This site asks a binder to cover a strip of mostly nonpolar helix surface while accommodating the charged side chains along its edges. The target is a winged helix-turn-helix domain-containing protein from Marinobacter, and the binder is a helical miniprotein of 66 residues. All structures and outcomes here are model predictions, so experiments might show something different.

Target sequence: MSSTQIVLTAGKTQCQLIVEHVTATGGITSWEAINHYGITRLAARIHDLNNTGRAMKAEDIGDGYVRYVPDHKARADYYRVSINNLMYLGSPSEIAQKLPRLTEKFVQNLRLTITKPAQLSLV

Starting binder: MSEEEALKIVKKLAELAVAIAEQIAEGKKPSKKIAEELKKIRKIIEKNPEGFKEYQEIVQELHSYL

Predicted starting complex, target first:
């Protein structure tokens, strides 16, 4: 019965809510952040995300309004650095455990910067 | 295949992924040397698909840039 309630009380941060929204819908505006999640400082939360593998960029949608969408180039760069650091500094066990996922993330984001993906309707 | 040998393959694949990305970012096709190295890795992975299950899609994607 409950569908969208209590997310903040379950320990999700505002950044987590933003990332989940963008993953589900492709982007987020300040209006959506306020009305769906009570997030009043979206740009500040986007700034926080941009130091991680969840970077986003502003997309101009007209009349001075912006929508934040994934920044796949910045994310690819983040994972490239993470791969290099792991290979340079990691133990054999750490490399075996972590490298598959980091490489997957790098390639996925690289693909999205090169081929400009068609908008996929995933059901 | 030993764990040490498998780790070497995984590291090489990551190196190739970075190298391919760098050449594409420069507007280039990956070099012949990189292409041959990727083909060698693909053959090894095909011979042990369960051991490299997590890399199957990655290898296909990288090959598509050749």
């Amino acid at each position: 019965m409950s569908s969208t309630q209590i997310v903040l009380t379950a320990g999700k941060t505002q950044c987590q809510l933003i990332v989940e929204h963008v993953t589900a819908t492709g982007g987020i505006t300040s209006w959506e952040a306020i009305n769906h999640y009570g997030i009043t400082r979206l740009a500040a939360r986007i700034h926080d995300l941009n130091n991680t593998g969840r970077a986003m960029k502003a997309e101009d949608i007209g009349d001075g309004y912006v929508r934040y969408v994934p920044d796949h180039k910045a994310r690819a760069d983040y994972y490239r650095v993470s791969i290099n650091n792991l290979m340079y500094l990691g133990s054999p066990s750490e490399i075996a455990q972590k490298l598959p996922r980091l490489t997957e993330k790098f390639v996925q984001n690289l693909r999205l910067t090169i081929t400009k993906p068609a908008q996929l309707s995933l059901v | 295949m030993s764990e040490e040998e498998a780790l070497k393959i995984v590291k090489k694949l990551a190196e190739l992924a970075v190298a391919i990305a760098e050449q594409i970012a420069e507007g280039k096709k990956p070099s012949k040397k990189i292409a041959e190295e990727l083909k060698k890795i693909r053959k090894i992975i095909e011979k042990n698909p369960e051991g490299f299950k997590e890399y199957q899609e990655i290898v296909q994607e990288l090959h598509s840039y050749l």

The binder lays helices 1 and 3 against the target. Each mutant is built on the best design so far, called the reference, and compared with it.

## Mutant 1: positions 17, 58 and 65

The binder changes Ala17 to Gln, Ile58 to Leu and Tyr65 to Lys. Ala17 touches target Phe106, Ile58 meets Thr103 and Glu104, and Tyr65 covers Ile114. With these mutations, predicted binding comes out weaker than for the reference, and no reliable complex emerges. Putting polar groups against two nonpolar residues could be costly, but no mutation is isolated.

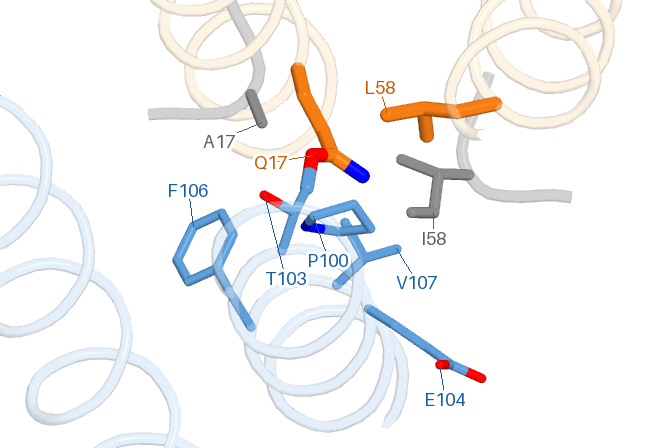
Ala17 to Gln and Ile58 to Leu near target Thr103, Glu104 and Phe106, with old side chains gray, new ones orange and target residues blue. Dashes in these pictures mark polar contacts in a single prediction; the text follows the consensus of the predictions, so the two can differ.

## Mutant 2: positions 11 and 61

Here we have Lys11 to Met and Glu61 to Phe. Lys11 lies against target Ile95, and Glu61 against Val107 and Arg111. The predicted result is a regression from the reference. The binder's placement is uncertain, though removing an acid beside Arg111 may contribute.

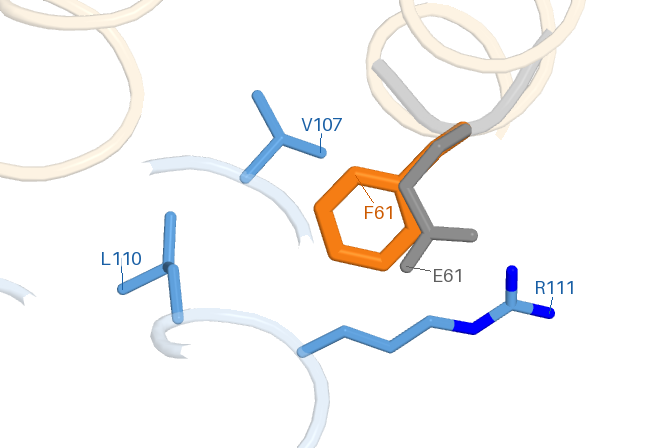
Glu61 to Phe beside target Val107, Leu110 and Arg111.

## Mutant 3: position 54

Glu54 to Ala trims a helix 3 side chain resting on target Pro100. Next to the reference, this mutant is predicted to bind about equally well. Alanine still reaches Pro100, so the carboxylate seems dispensable. The mutation is not kept.

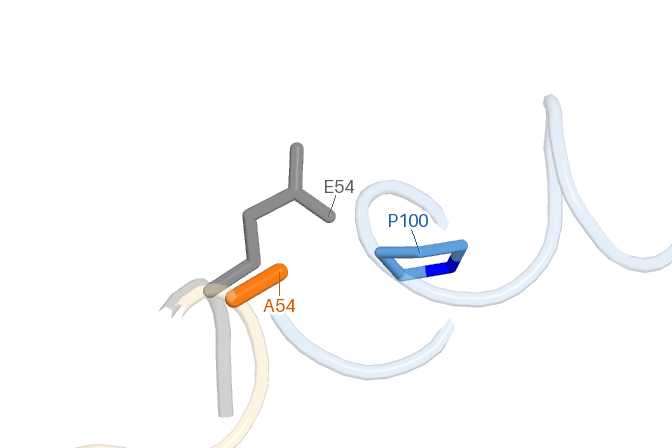
Glu54 to Ala beside target Pro100.

## Mutant 4: positions 11, 55 and 65

Lys11 to Ala, Tyr55 to Leu and Tyr65 to Leu shrink the residues touching target Ile95, Pro100 and Ile114, respectively. In predicted binding, the mutant underperforms the reference. It finds no convincing pose, perhaps because the three changes together remove too much packing surface.

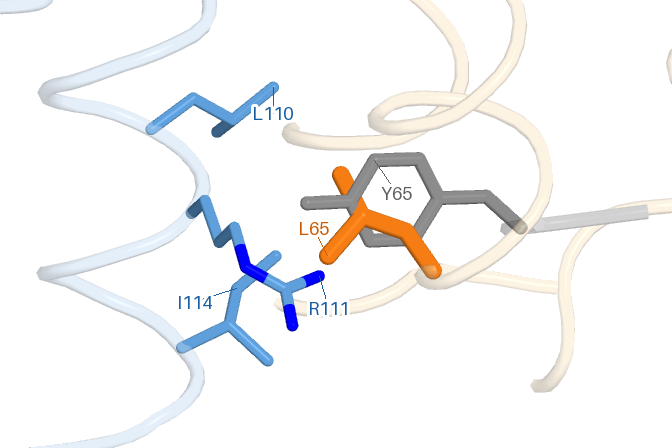
Tyr65 to Leu near target Leu110, Arg111 and Ile114.

## Mutant 5: position 18

Val18 to Ala removes two methyl groups from a helix 1 residue lying against target Arg80. The mutation compromises predicted affinity and leaves the docking unresolved. Since it stands alone, I infer that valine's nonpolar bulk helps seat the helix.

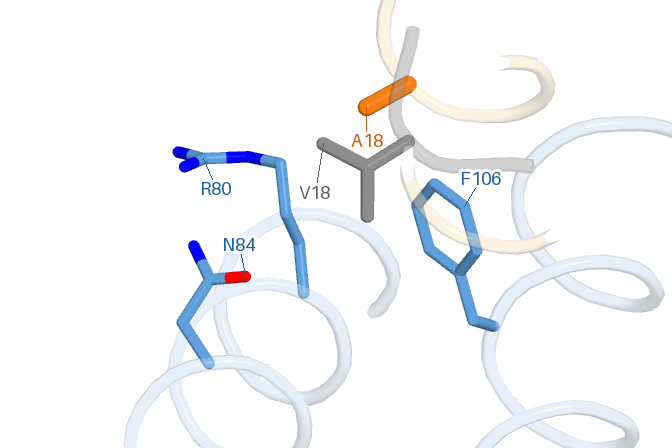
Val18 to Ala near target Arg80, Asn84 and Phe106.

## Mutant 6: positions 58 and 61

Ile58 to Val shortens the residue on target Thr103 and Glu104, while Glu61 to Arg reverses the charge beside Val107 and Arg111. The calculation suggests poorer binding, with no dependable pose. Repulsion from Arg111 and lost packing are both plausible causes.

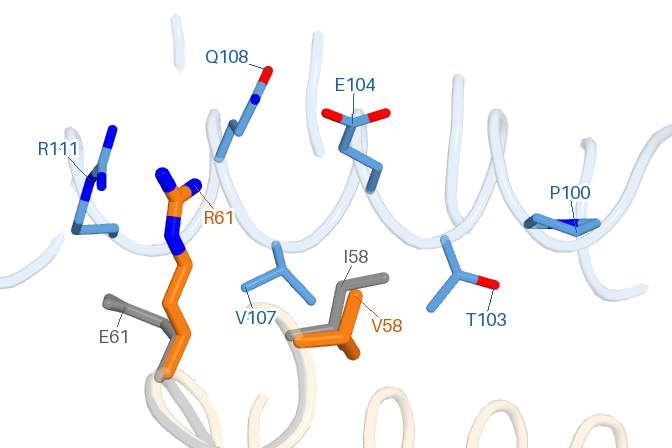
Ile58 to Val and Glu61 to Arg, overlaid on the reference pose near target Thr103, Glu104, Val107 and Arg111.

## Mutant 7: positions 14, 55 and 65

The mutations are Ala14 to Val, Tyr55 to Leu and Tyr65 to Asp, at residues touching target Leu99, Pro100 and Ile114, respectively. Computed binding comes out weaker than for the reference, and the arrangement is uncertain. Valine may crowd its site, and aspartate is a poor partner for isoleucine, but their effects cannot be separated.

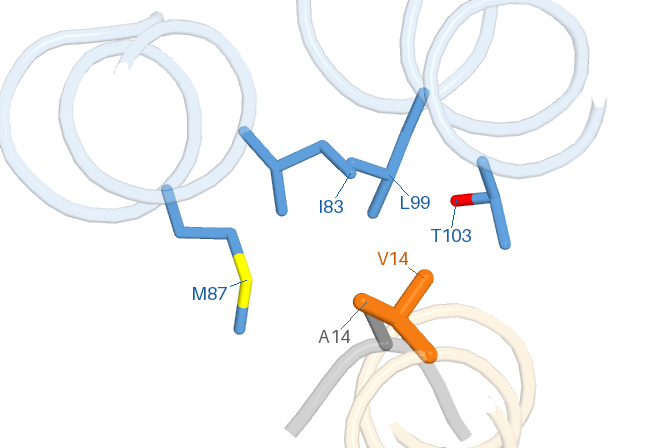
Ala14 to Val near target Ile83, Met87, Leu99 and Thr103.

## Mutant 8: positions 7 and 10

Leu7 to Phe and Val10 to Tyr put rings near the start of helix 1. Leu7 nestles among target Pro92, Ile95 and Ala96, and Val10 meets Leu99. The prediction is a step down from the reference, without a trustworthy complex. The rings may be too bulky for this patch.

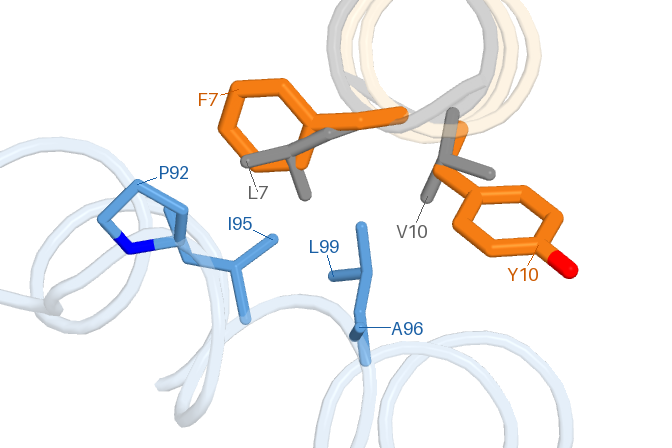
Leu7 to Phe and Val10 to Tyr near target Pro92, Ile95, Ala96 and Leu99.

## Mutant 9: position 7

Leu7 to Phe now comes alone, at the same contact with target Pro92, Ile95 and Ala96. Next to the reference, it is predicted to bind worse, again with no settled pose. Phenylalanine is thus sufficient for a loss, probably because its flat ring fits less well than branched leucine.

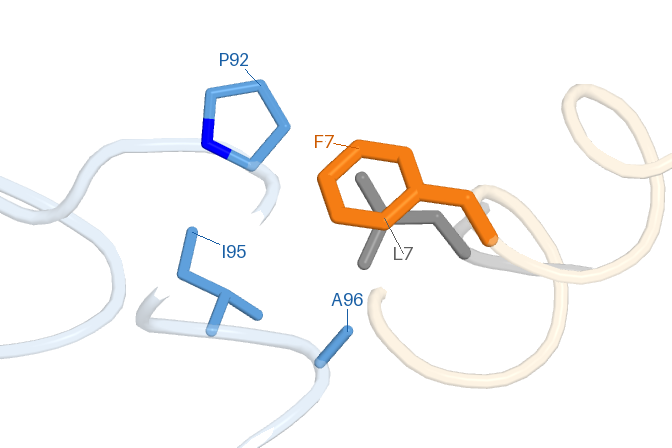
Leu7 to Phe beside target Pro92, Ile95 and Ala96.

## Mutant 10: position 21

Ala21 to Tyr enlarges a helix 1 residue that touches target Phe106 and Leu110. Its predicted binding outperforms the reference by a wide margin, and it becomes the new reference.

The tyrosine keeps both contacts, hydrogen-bonds to target His72 and also packs against His72, Arg75, Ala76 and Asn109. Binder Val18 gains Ala76 and Phe106, Ala14 trades Leu99 for Ile83, and Lys11 and Glu15 lose their contacts. Alanine apparently left room that a ring can fill, with the hydroxyl reaching a polar partner.

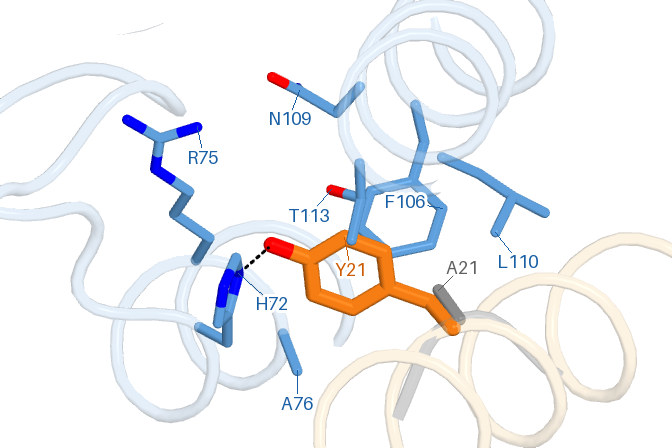
Ala21 to Tyr near target His72, Arg75, Phe106 and Leu110, with the earlier binder overlaid on the mutant's pose.

## Mutant 11: positions 21 and 25

Tyr21 to Trp replaces the ring just introduced, and Ala25 to Tyr enlarges a neighbor touching target His72. Together they boost predicted affinity, and both are carried forward.

The binder shifts. Trp21 leaves His72 and lies on target Arg80, Phe106 and Leu110, while Tyr25 packs against Lys73 and hydrogen-bonds to it. Binder Leu7, Val10 and Lys11 pick up Ala96, Pro100 and Ile95, respectively, although contacts with Ala76 and Ile83 go. The gain may come from seating both ends of helix 1, and neither mutation can claim it alone.

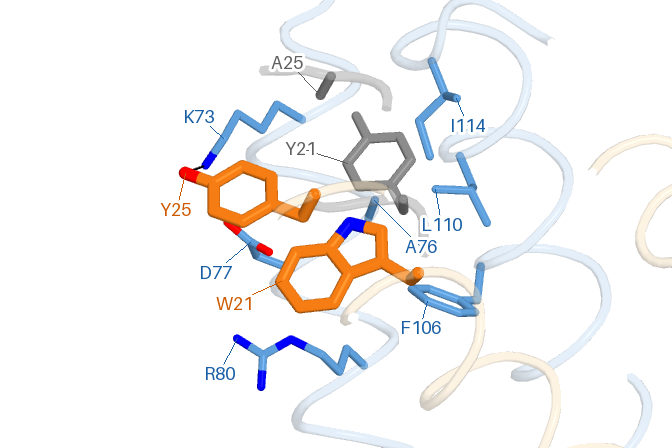
Tyr21 to Trp and Ala25 to Tyr near target Lys73, Arg80, Phe106 and Leu110.

## Mutant 12: positions 14 and 55

Ala14 to Glu and Tyr55 to Arg put charges where the reference touches target Leu99 and Pro100. The calculation suggests far poorer binding, and no credible pose remains. Either charge could be expensive to strip of water against these nonpolar partners.

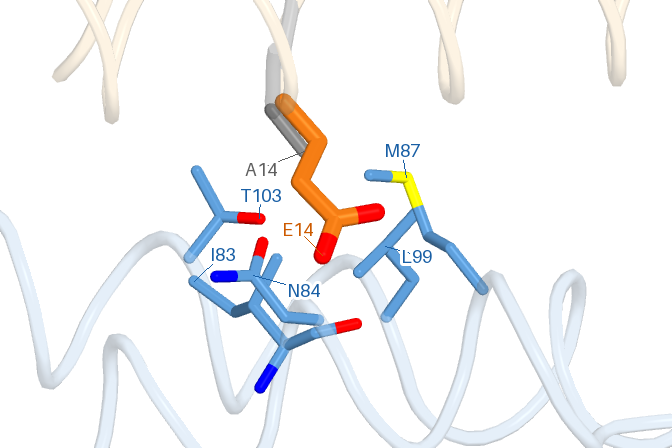
Ala14 to Glu, overlaid on the reference pose near target Ile83, Met87 and Leu99.

## Mutant 13: positions 17, 21 and 54

This mutant combines Ala17 to Gly, Trp21 to Tyr and Glu54 to Lys. Ala17 touches target Phe106, Trp21 covers Arg80, Phe106 and Leu110, and Glu54 only grazes Pro100. Predicted binding comes out weaker than for the reference.

The binder shifts again, with Tyr21 back at His72, and the contacts that Leu7, Val10 and Lys11 had gained disappear. Lys54 packs on Pro100, and binder Glu22 pairs with target Arg80 but approaches the like-charged Asp77. Gly17 hardly reaches Phe106 and may also loosen the helix, though its share of the loss is unknown.

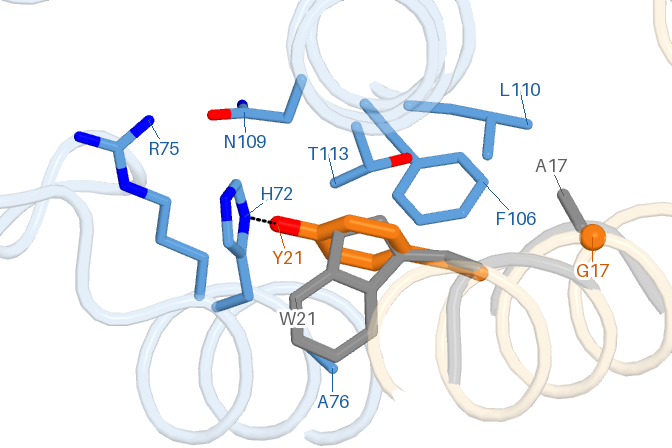
Trp21 to Tyr and Ala17 to Gly near target His72, Phe106 and Leu110, with the reference overlaid on the mutant's pose.

## Mutant 14: positions 61 and 66

Glu61 to Asp shortens the acid lying on target Val107 and Arg111, and Leu66 to Asn changes the terminal residue, which has no persistent target contact. The predicted result is a regression from the reference.

Asp61 keeps Val107 and exchanges packing on Arg111 for a salt bridge, while Asn66 stays clear of the target. Binder Glu57 comes near target Glu104, and Val10 loses Pro100. That repulsion and lost packing may outweigh the new ion pair.

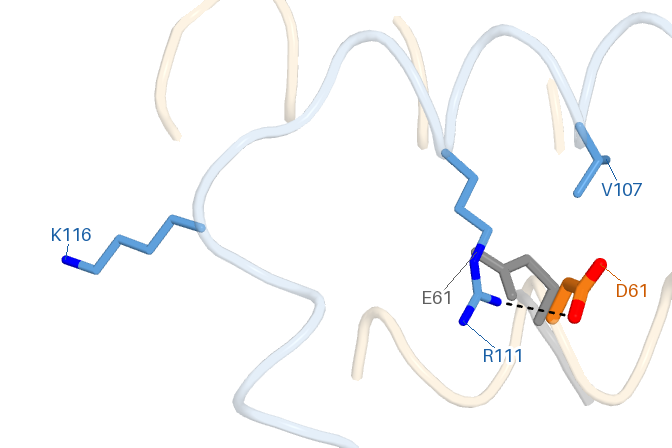
Glu61 to Asp near target Val107, Arg111 and Lys116.

## Mutant 15: positions 15, 21 and 25

The mutations are Glu15 to Arg, Trp21 to Tyr and Tyr25 to Glu. Glu15 touches target Met87, Trp21 covers Arg80, Phe106 and Leu110, and Tyr25 hydrogen-bonds to Lys73. Next to the reference, this mutant is predicted to bind better, and all three are kept.

Arg15 still packs on Met87. Tyr21 retains the tryptophan's packing partners and adds hydrogen bonds to Lys73 and Asp77. Glu25 forms a salt bridge with Lys73, despite sitting near Asp77. This polar network plausibly explains the gain, but the mutations share the credit. Trp21 to Tyr also appeared in mutant 13, so its value needs reading in context.

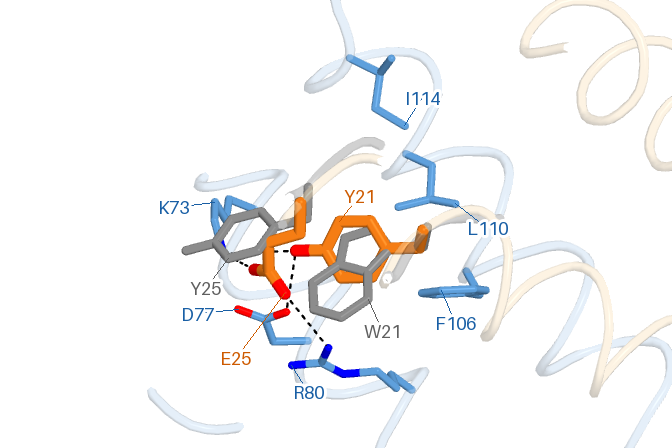
Trp21 to Tyr and Tyr25 to Glu near target Lys73, Asp77, Arg80 and Phe106.

## Mutant 16: position 14

Ala14 to Phe replaces the methyl group touching target Leu99 with a benzyl group. The mutant's predicted binding falls far below the reference.

The ring reaches target Arg80, Ile83, Asn84 and Phe106 instead, and helix 3 gains contacts with Pro100 and Arg111. However, binder Leu7 loses Ala96, Val10 loses Pro100 and Arg15 loses Met87. I read this as a wedge under helix 1, consistent with every mutant that enlarges position 14 faring worse.

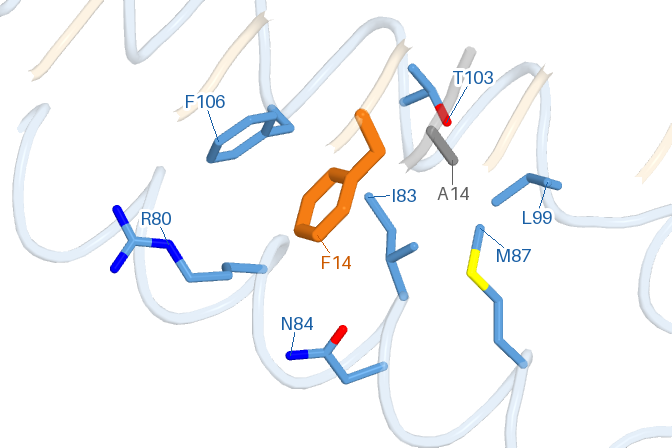
Ala14 to Phe among target Arg80, Ile83, Asn84, Leu99 and Phe106.

## What the target wants

The best design is mutant 15, which has a confidently modelled interface and is predicted to bind far better than the start. Its net mutations are Glu15 to Arg, Ala21 to Tyr and Ala25 to Glu.

Final binder: MSEEEALKIVKKLARLAVAIYEQIEEGKKPSKKIAEELKKIRKIIEKNPEGFKEYQEIVQELHSYL

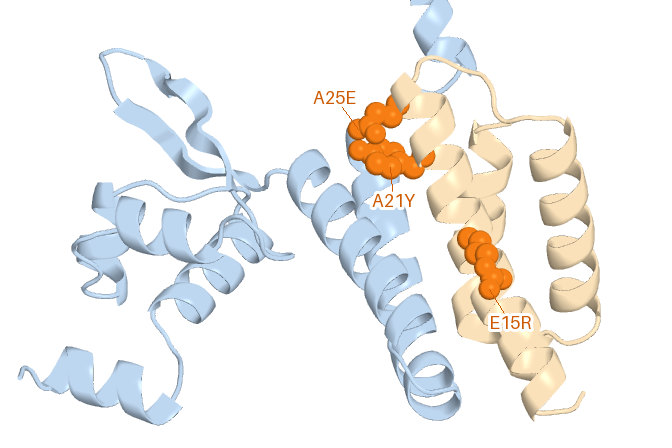
The final complex, with the target pale blue, the binder pale orange and side chains that differ from the start as orange spheres.

Above all, the predictions favor an aromatic ring at binder position 21, against target Phe106 and Leu110. The best combination pairs tyrosine there with Glu25, engaging target Lys73 and Asp77, and includes Arg15 on Met87. Along the rest of helix 1 they favor leucine at 7, valine at 18 and a small alanine at 14. Val10, Lys11, Ala17 and Ile24 complete that face.

On helix 3, the favored design retains Tyr55 on target Pro100, Ile58 on Thr103 and Glu104, Glu61 by Arg111, Leu62 on Val107, and Tyr65 covering Ile114 and hydrogen-bonding to the Arg111 backbone. Support for these choices is weaker, since none was changed alone. Position 54 tolerates alanine.

The predictions argue against phenylalanine at 7 or 14, against trimming Val18 and, more tentatively, against charges facing the target's nonpolar residues. Added bulk is favored where there appears to be room for it and the rest of helix 1 can stay seated.